An aspartate sits in the middle of this site, on a β-strand with a leucine on one side of it and a glutamate on the other. The target is a bacterial transposase IS200-like domain-containing protein, and the binder is an 81-residue helical minibinder. All structures and binding effects here are model predictions, so don't read them as experimental results.

Target sequence: MANLFQKTYRISSARASWWDYGADAAYFVTICTKSRIPYFGKVIDGMVQLSEIGEMAQQCWSEIPVHFPFVILDEFVVMPNHIHGILVIDKGDTDNNGNVETQDFASLQTDHTRYKPVVNIYGPQSKNLASIIRGFKIGVTKSAKLMHADFAWQSRYHDRIIRDQAEHERIVSYIQDDPLYWQDDEWYINEDHYKSILK

Starting binder: MSAVERFAARADSYLREHAKDIGRSDFDAAMSALQQYERVALTSDSPAKIDIARQLLRRQLKRVMPPDAFRKYGALLEALQ

Backbone model:
């Protein structure tokens, strides 16, 4: 899988100061474990077998909209040592003007989502990509360290704005196919060297 | 009850009935996608957002359902377009 998508989508999040990552858009995100250690599982016959930590990562990812209601989840995959996902940030009107928030007392009262509000373990939530990823990383780390005290993420993450429908379709296909091409993956590591972690 | 709500209730019942066979994290991901689809389909005026939620749900159901069940539920989901 050393394909054009991998090379195209390796953009460091450190460049964020000139771009508003809180803007409404679809973001392709890649988040890696420290040193490529395959905490999340292994690939067998083109399918990911998640470890306990990998299952917790998938659960935390699926719960992002509970913590950040303006996020719509799109395609994602938990690989042995990284996660690819598409996050759609959708705030509607810009700047959360009073019209949305004022009527949203009534709308929040009528917001009959089955998701329960979850107390953010960080400070006040920011409505940008960096805050979403930070919250996700913290949630996984808290659970993962109960099983492996050395669990750590690679610093920062890779992100890209998806600019059109054709690009979206290509990224979706890339995410879906990533387990099939694990041995050719940029982050590939031999999981057999890490059997003690993969429980 | 709307067609979306009837579909969501039926899919919810299927997932809960088969939760043991599906596995916890795959069940949670499918349930999350279902809850997102129901919410977005009932509250959004954007066909693009509804389609994103629908397609994620379709993929999650395909991962956790045997072929016969997916053929049924996939067809029901597509009919909601």
């Amino acid at each position: 899988m050393a394909n054009l998508f991998q090379k195209t989508y390796r953009i460091s999040s450190a460049r964020a100061s000139w771009w508003d990552y809180g803007a409404d858009a679809a973001y392709f995100v890649t988040i890696c474990t420290k040193s490529r250690i395959p905490y999340f599982g292994k690939v067998i016959d083109g399918m990911v077998q998640l470890s306990e930590i990998g299952e917790m990562a998938q659960q935390c990812w699926s719960e992002i909209p509970v913590h950040f209601p303006f996020v719509i989840l799109d395609e994602f995959v938990v690989m042995p040592n990284h996660i690819h996902g598409i996050l759609v940030i959708d705030k509607g009107d810009t700047d959360n003007n009073g019209n949305v928030e004022t009527q949203d007392f009534a709308s929040l009262q009528t917001d009959h989502t089955r998701y329960k509000p979850v107390v953010n373990i960080y400070g006040p939530q920011s409505k940008n990509l960096a805050s979403i990823i930070r919250g996700f990383k913290i949630g996984v780390t808290k659970s993962a360290k109960l099983m492996h005290a050395d669990f750590a993420w690679q610093s920062r993450y890779h992100d890209r704005i998806i600019r059109d429908q054709a690009e979206h379709e290509r990224i979706v296909s890339y995410i879906q196919d990533d387990p099939l091409y694990w041995q050719d993956d940029e982050w590939y590591i031999n999981e057999d060297h890490y059997k003690s972690i993969l429980k | 009850m709307s067609a979306v709500e009837r579909f969501a209730a039926r899919a919810d019942s299927y997932l809960r009935e088969h939760a043991k066979d599906i596995g916890r994290s795959d069940f949670d991901a499918a349930m999350s996608a279902l809850q997102q689809y129901e919410r977005v389909a009932l509250t959004s005026d954007s066909p693009a957002k509804i389609d994103i939620a629908r397609q994620l749900l379709r993929r999650q159901l395909k991962r956790v359902m045997p072929p016969d069940a997916f053929r049924k539920y996939g067809a029901l989901l597509e009919a909601l377009q």

At the start, binder helix 3 puts I52 and L56 against that aspartate, target D74, while R59 forms salt bridges with target D74 and E75, and K49 pairs with target D90. On binder helix 2, Q36 lies against target I72 and L73 and hydrogen bonds to the L73 backbone, and S25 and D26 hydrogen bond to target Q58.

In step 1, the binder is altered by R16→H and Q35→A, and its predicted grip on the target tightens. Neither position, on helix 1 and helix 2 respectively, keeps up a target contact before or after. The binder does shift, bringing R24 into a salt bridge with target E55 and I52 against target I72. The benefit looks indirect and can't be assigned to either mutation. Both carry forward.

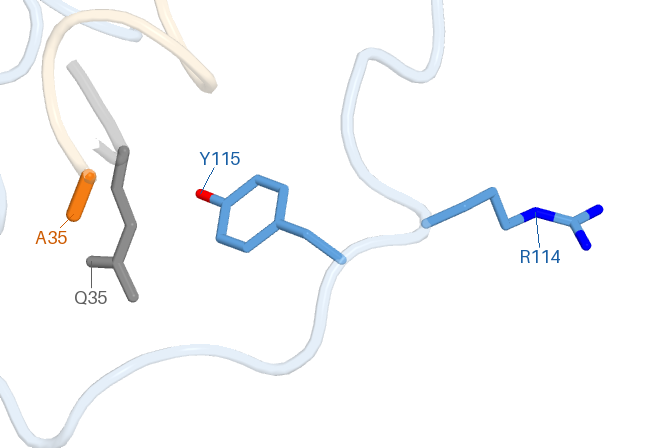
Binder Q35→A with target R114 and Y115, showing the old side chain in gray, the new one in orange and the target residues in blue. Throughout, dashed lines are the polar contacts of just the one model drawn; some don't hold up in repeat predictions, and the text doesn't count them.

For step 2, there is reason to expect that A29→K makes binding stronger. The alanine on helix 2 only grazes target Q58 and F76, whereas lysine lies against them and hydrogen bonds to the F76 backbone. Elsewhere, binder Q60 gains a hydrogen bond to target E75, and K49 loses its bond to the target D90 backbone. Lysine's reach and terminal amine probably let it span a gap that alanine leaves open. This becomes the best design so far.

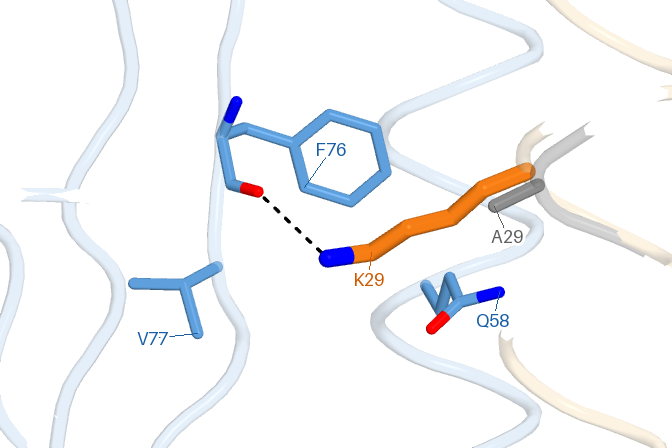
Binder A29→K beside target Q58, F76 and V77.

Incorporating D45→N and R59→G in step 3 is predicted to reduce affinity sharply. Binder loop position 45 just brushes target D93 either way. Glycine at 59, however, gives up the salt bridges to target D74 and E75 and the packing against target V172, and binder I52 comes off target I72. Leaving the acidic pair without a positive partner is the likely cost, and glycine may also destabilize the helix. Neither mutation is kept.

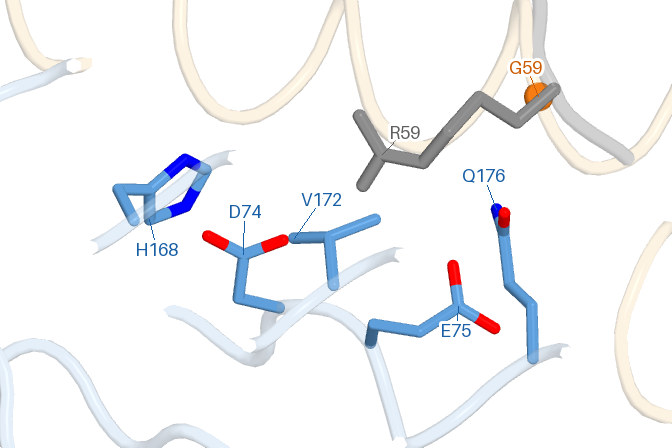
Binder R59→G with target D74, E75 and V172.

For K29→R with D45→S, step 4, the model expects binding to fall. Arginine preserves lysine's contacts with target Q58 and F76 and even adds a salt bridge to target E75, while the serine only skims target T94. The contacts don't explain the decline, which is a useful warning against judging a design by an added salt bridge. The best design so far stands.

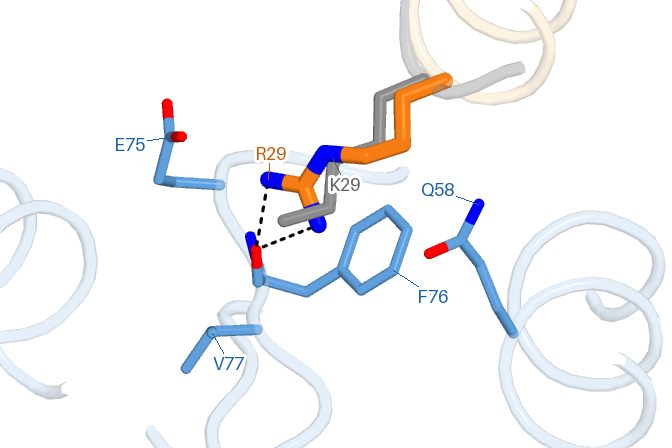
Binder K29→R near target Q58, E75 and F76.

Step 5 alters the binder by L56→V alone, and its modelled grip loosens. In the best design so far, this leucine rests on target D74 and E75; valine reaches only D74. Binder I52 also loses its packing against target D74, as does R24 against target E55. The shorter, β-branched side chain seems to cover too little of the strand, so leucine stays.

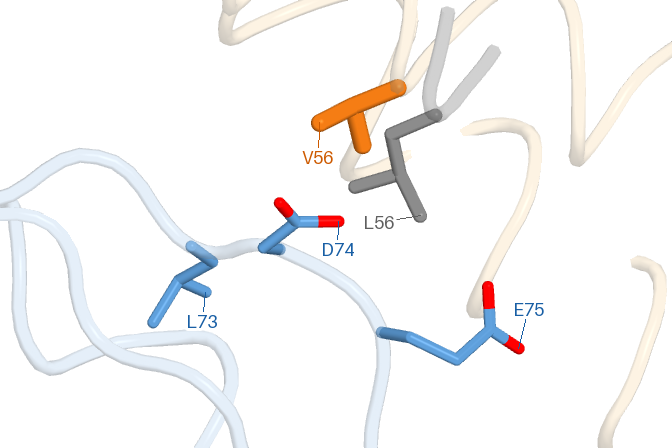
Binder L56→V facing target L73, D74 and E75.

In step 6, we can expect R24→T and K29→Q to make binding weaker. Threonine drops the salt bridge and packing with target E55. Glutamine still lies against target Q58 and F76 but lacks the backbone hydrogen bond. The binder shifts, gaining a salt bridge from K49 to target D90 while losing hydrogen bonds to target D93 and E75. Each mutation removes a positive charge facing an acidic surface, so either could be responsible. Both are discarded.

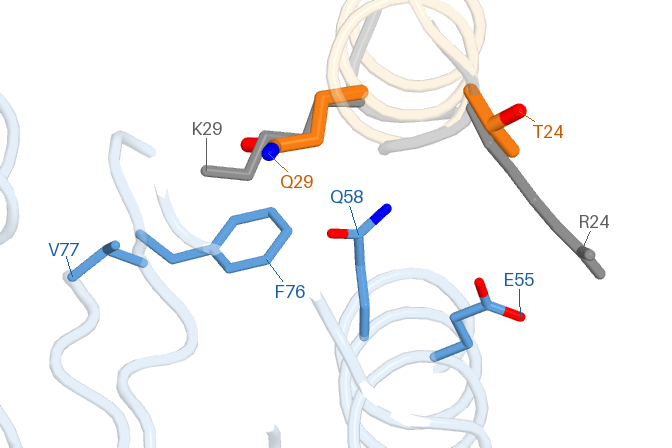
Binder K29→Q and R24→T with target E55, Q58 and F76.

Incorporating K29→A and A48→S in step 7 is computed to reduce affinity. Binder position 48, on helix 3, has no lasting target contact in either form. Alanine at 29 again hardly reaches target Q58 and F76, and binder L56 and Q60 lose their contacts with target E75. This reads as step 2 in reverse, and the best design so far keeps its lysine.

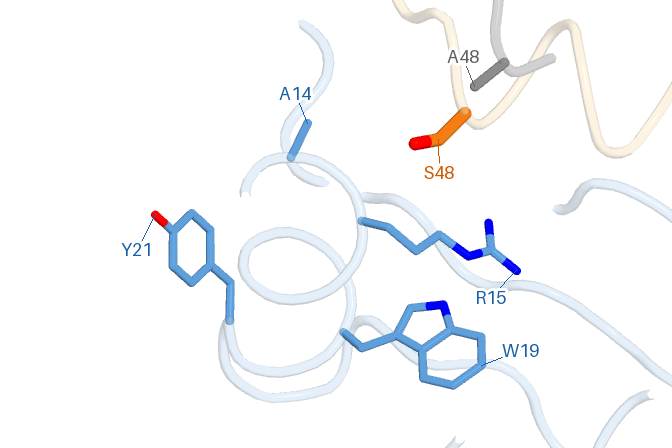
Binder A48→S with target A14, R15, W19 and Y21.

For Q36→M and S46→L, step 8, the model expects binding to fall steeply. It can no longer place the binder with confidence, so there are no new contacts to read. Binder loop residue S46 is only in glancing contact with target D90 and D93, whereas Q36 hydrogen bonds to the target L73 backbone. Methionine lacks the amide for that bond, making it the likelier cause, though the two mutations aren't separated. The variant is dropped.

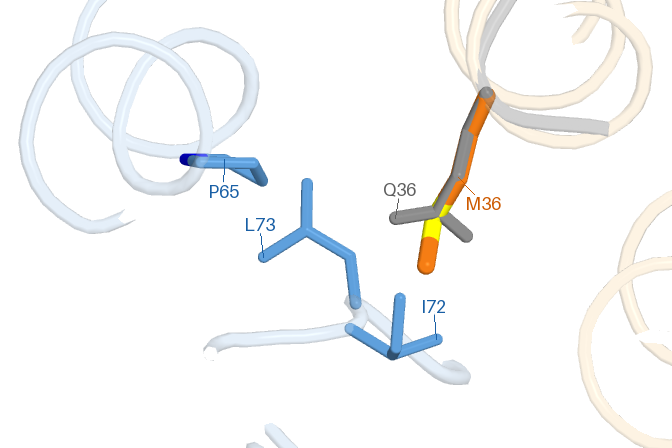
Binder Q36→M, laid onto the earlier design's pose, with target P65, I72 and L73.

In step 9 the binder takes on L56→F and R59→L, and its predicted grip becomes much looser. Phenylalanine spreads over target L73 through F76, more of the strand than leucine covers. Leucine at 59, though, loses the salt bridges and only grazes target E75, V172 and Q176. Binder K29 also trades packing on target Q58 for a salt bridge with target E75. Losing the arginine plausibly outweighs anything the ring offers, and neither mutation carries forward.

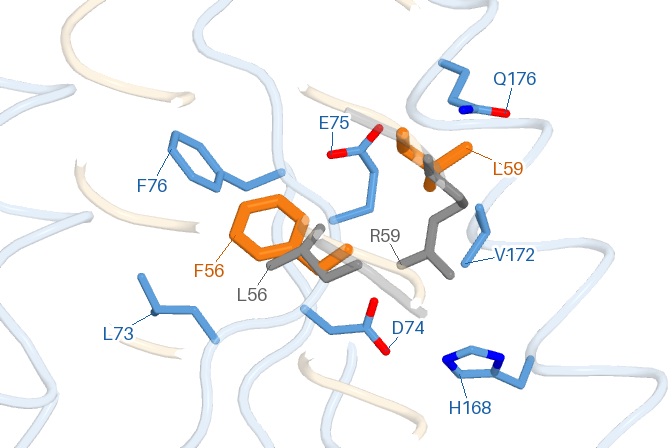
Binder L56→F and R59→L with target L73 through F76, V172 and Q176.

For step 10, there is reason to expect that G23→L and L56→Y make binding stronger. Tyrosine covers target L73, D74, E75 and F76 as phenylalanine does, but this time binder R59 is intact. The new loop leucine only brushes target V48, while binder R24 loses its packing on target E55 and S25 loses a hydrogen bond to target Q58. The broad aromatic contact is the more persuasive explanation, although it isn't tested alone. This is now the best design so far.

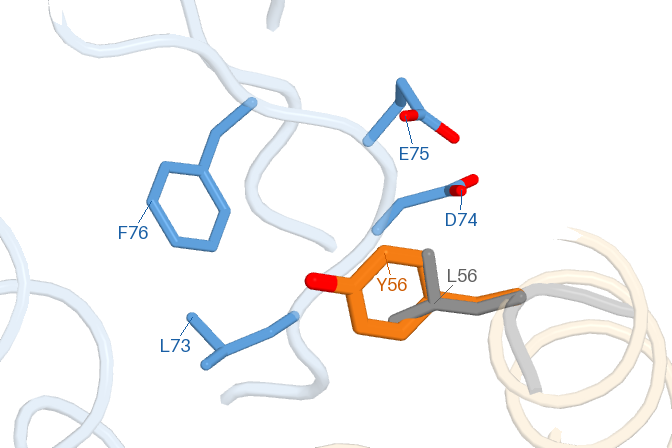
Binder L56→Y over target L73, D74, E75 and F76.

Incorporating R24→P and I52→E in step 11 is predicted to reduce affinity greatly, and no reliable bound arrangement emerges. In the best design so far, R24 pairs with target E55 and I52 nestles against target I72 and V88. Proline cannot make that salt bridge, and glutamate would put a negative charge on a hydrophobic patch next to target D74. Either could do the damage, and both are rejected.

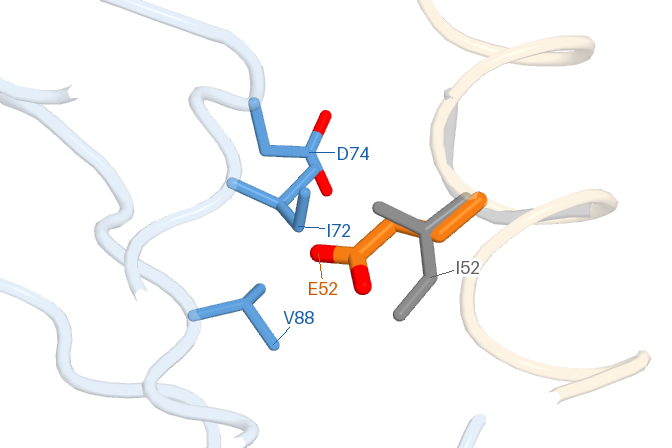
Binder I52→E, superimposed on the earlier design's pose, with target I72, D74 and V88.

For D45→Y with I52→K, step 12, the model expects binding to fall a long way. Tyrosine retains the hydrogen bond from the binder backbone at 45 to target D93. Lysine gives up the snug fit against target I72 and V88, making only light contact with target I72 and H168. Together with step 11, this suggests the patch wants a nonpolar side chain, however acidic its surroundings. Nothing is kept.

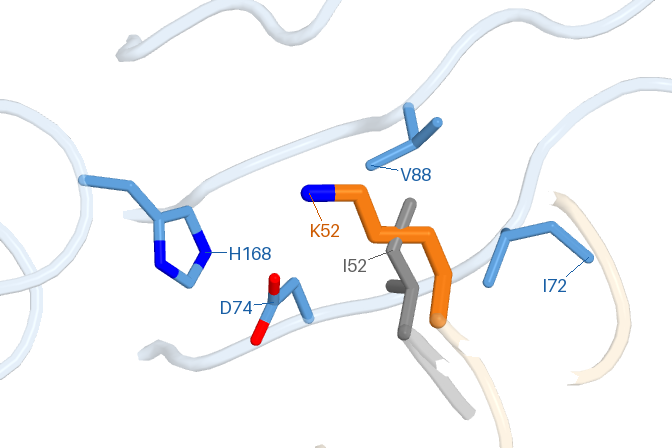
Binder I52→K among target I72, D74, V88 and H168.

Step 13 alters the binder by S25→A and R59→T, which greatly loosens its computed grip. Alanine keeps the backbone hydrogen bond to target Q58 but no longer leans on target L50. Threonine scarcely reaches target E75 and Q176 and forms no salt bridge. The binder shifts, and its S44, D45 and K49 all let go of target D93. Binder K29 picks up target E75, apparently without making up for the arginine. The best design so far is unchanged.

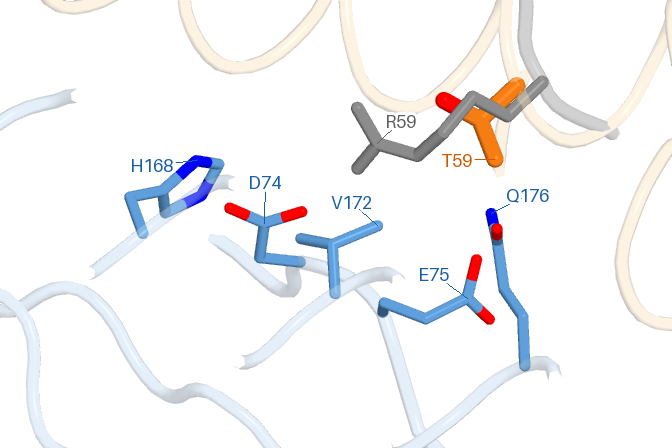
Binder R59→T with target D74, E75, V172 and Q176.

In step 14, we can expect Q36→V and R39→F to make binding much weaker. The model finds no placement it trusts for this variant. Of the original helix 2 residues, R39 merely skirts target P65 and P69, while Q36 supplies the hydrogen bond to the target L73 backbone that valine cannot. The parallel with step 8 points toward position 36, though the phenylalanine may contribute. Both are set aside.

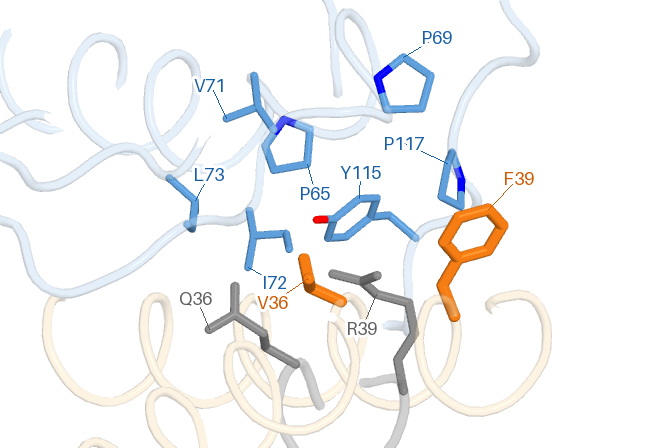
Binder Q36→V and R39→F, laid onto the earlier design's pose, with target P65, P69, I72 and L73.

Incorporating D45→E and I52→V in step 15 is predicted to leave affinity about the same. Valine still sits against target I72 and V88 and also meets target D74. Position 45 loses its backbone hydrogen bond to target D93, while binder S46 gains a bond to target D90. A smaller aliphatic residue appears acceptable at 52, but with no clear gain, the best design so far stays.

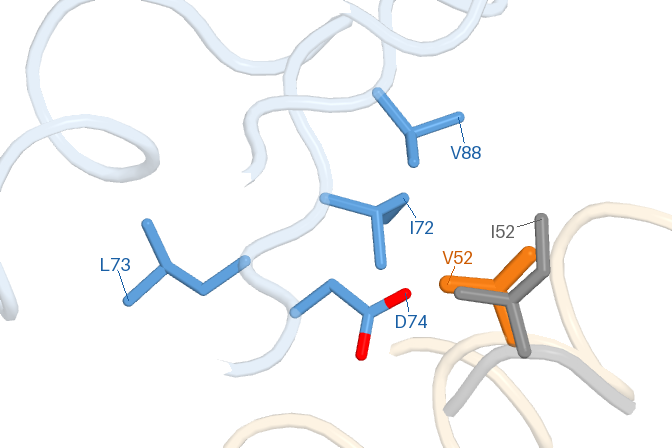
Binder I52→V beside target I72, D74 and V88.

For Q36→F and D45→Y, step 16, the model expects binding to fall sharply. The phenyl ring contacts target P65, I72 and L73, but the hydrogen bond to the L73 backbone is gone. Y45 keeps the backbone bond to target D93. The binder shifts, pulling K49 off target D90 and I52 off target V88. Nonpolar bulk seems a poor substitute for glutamine's amide, although D45→Y also appears in step 12 and can't be cleared. Neither is adopted.

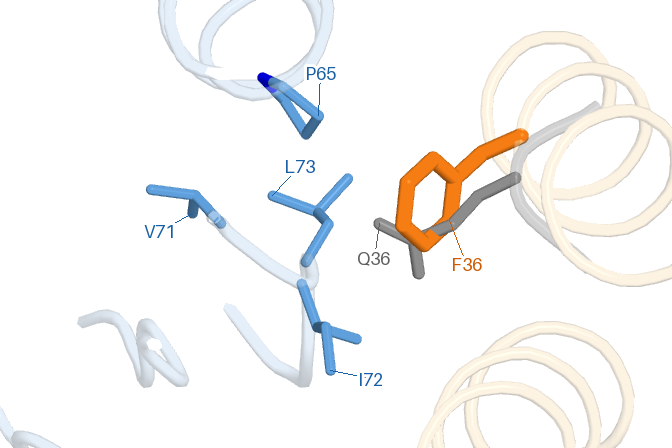
Binder Q36→F with target P65, V71, I72 and L73.

The best design overall is the one from step 10, carrying R16→H, G23→L, A29→K, Q35→A and L56→Y. It is predicted to bind far better than the start, and its interface is modelled with confidence.

Final binder: MSAVERFAARADSYLHEHAKDILRSDFDKAMSALAQYERVALTSDSPAKIDIARQYLRRQLKRVMPPDAFRKYGALLEALQ

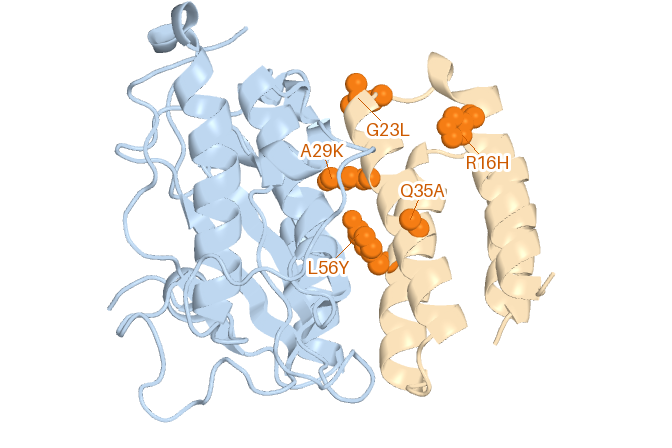
The whole final complex, with the target in pale blue, the binder in pale orange and the side chains that differ from the start as orange spheres.

Against this target, the predictions favor a binder that works along the strand from target I72 to F76. They favor arginine at binder position 59 to pair with target D74 and E75, and glutamine at 36 to hydrogen bond to the target L73 backbone. Every variant replacing either fares far worse, though always with a second mutation present. At binder position 29 they prefer lysine, which reaches the target F76 backbone. Position 56 does best with broad coverage of the strand, here from tyrosine alongside R59, and position 52 suits isoleucine or valine against target I72 and V88. At the edges, binder R24 pairs with target E55, and binder S44, D45 and K49 hold target D93.

The predictions argue against a charge of either sign at binder position 52, short side chains at 29 or 56, and trading the polar contacts of Q36 or R59 for hydrophobic bulk.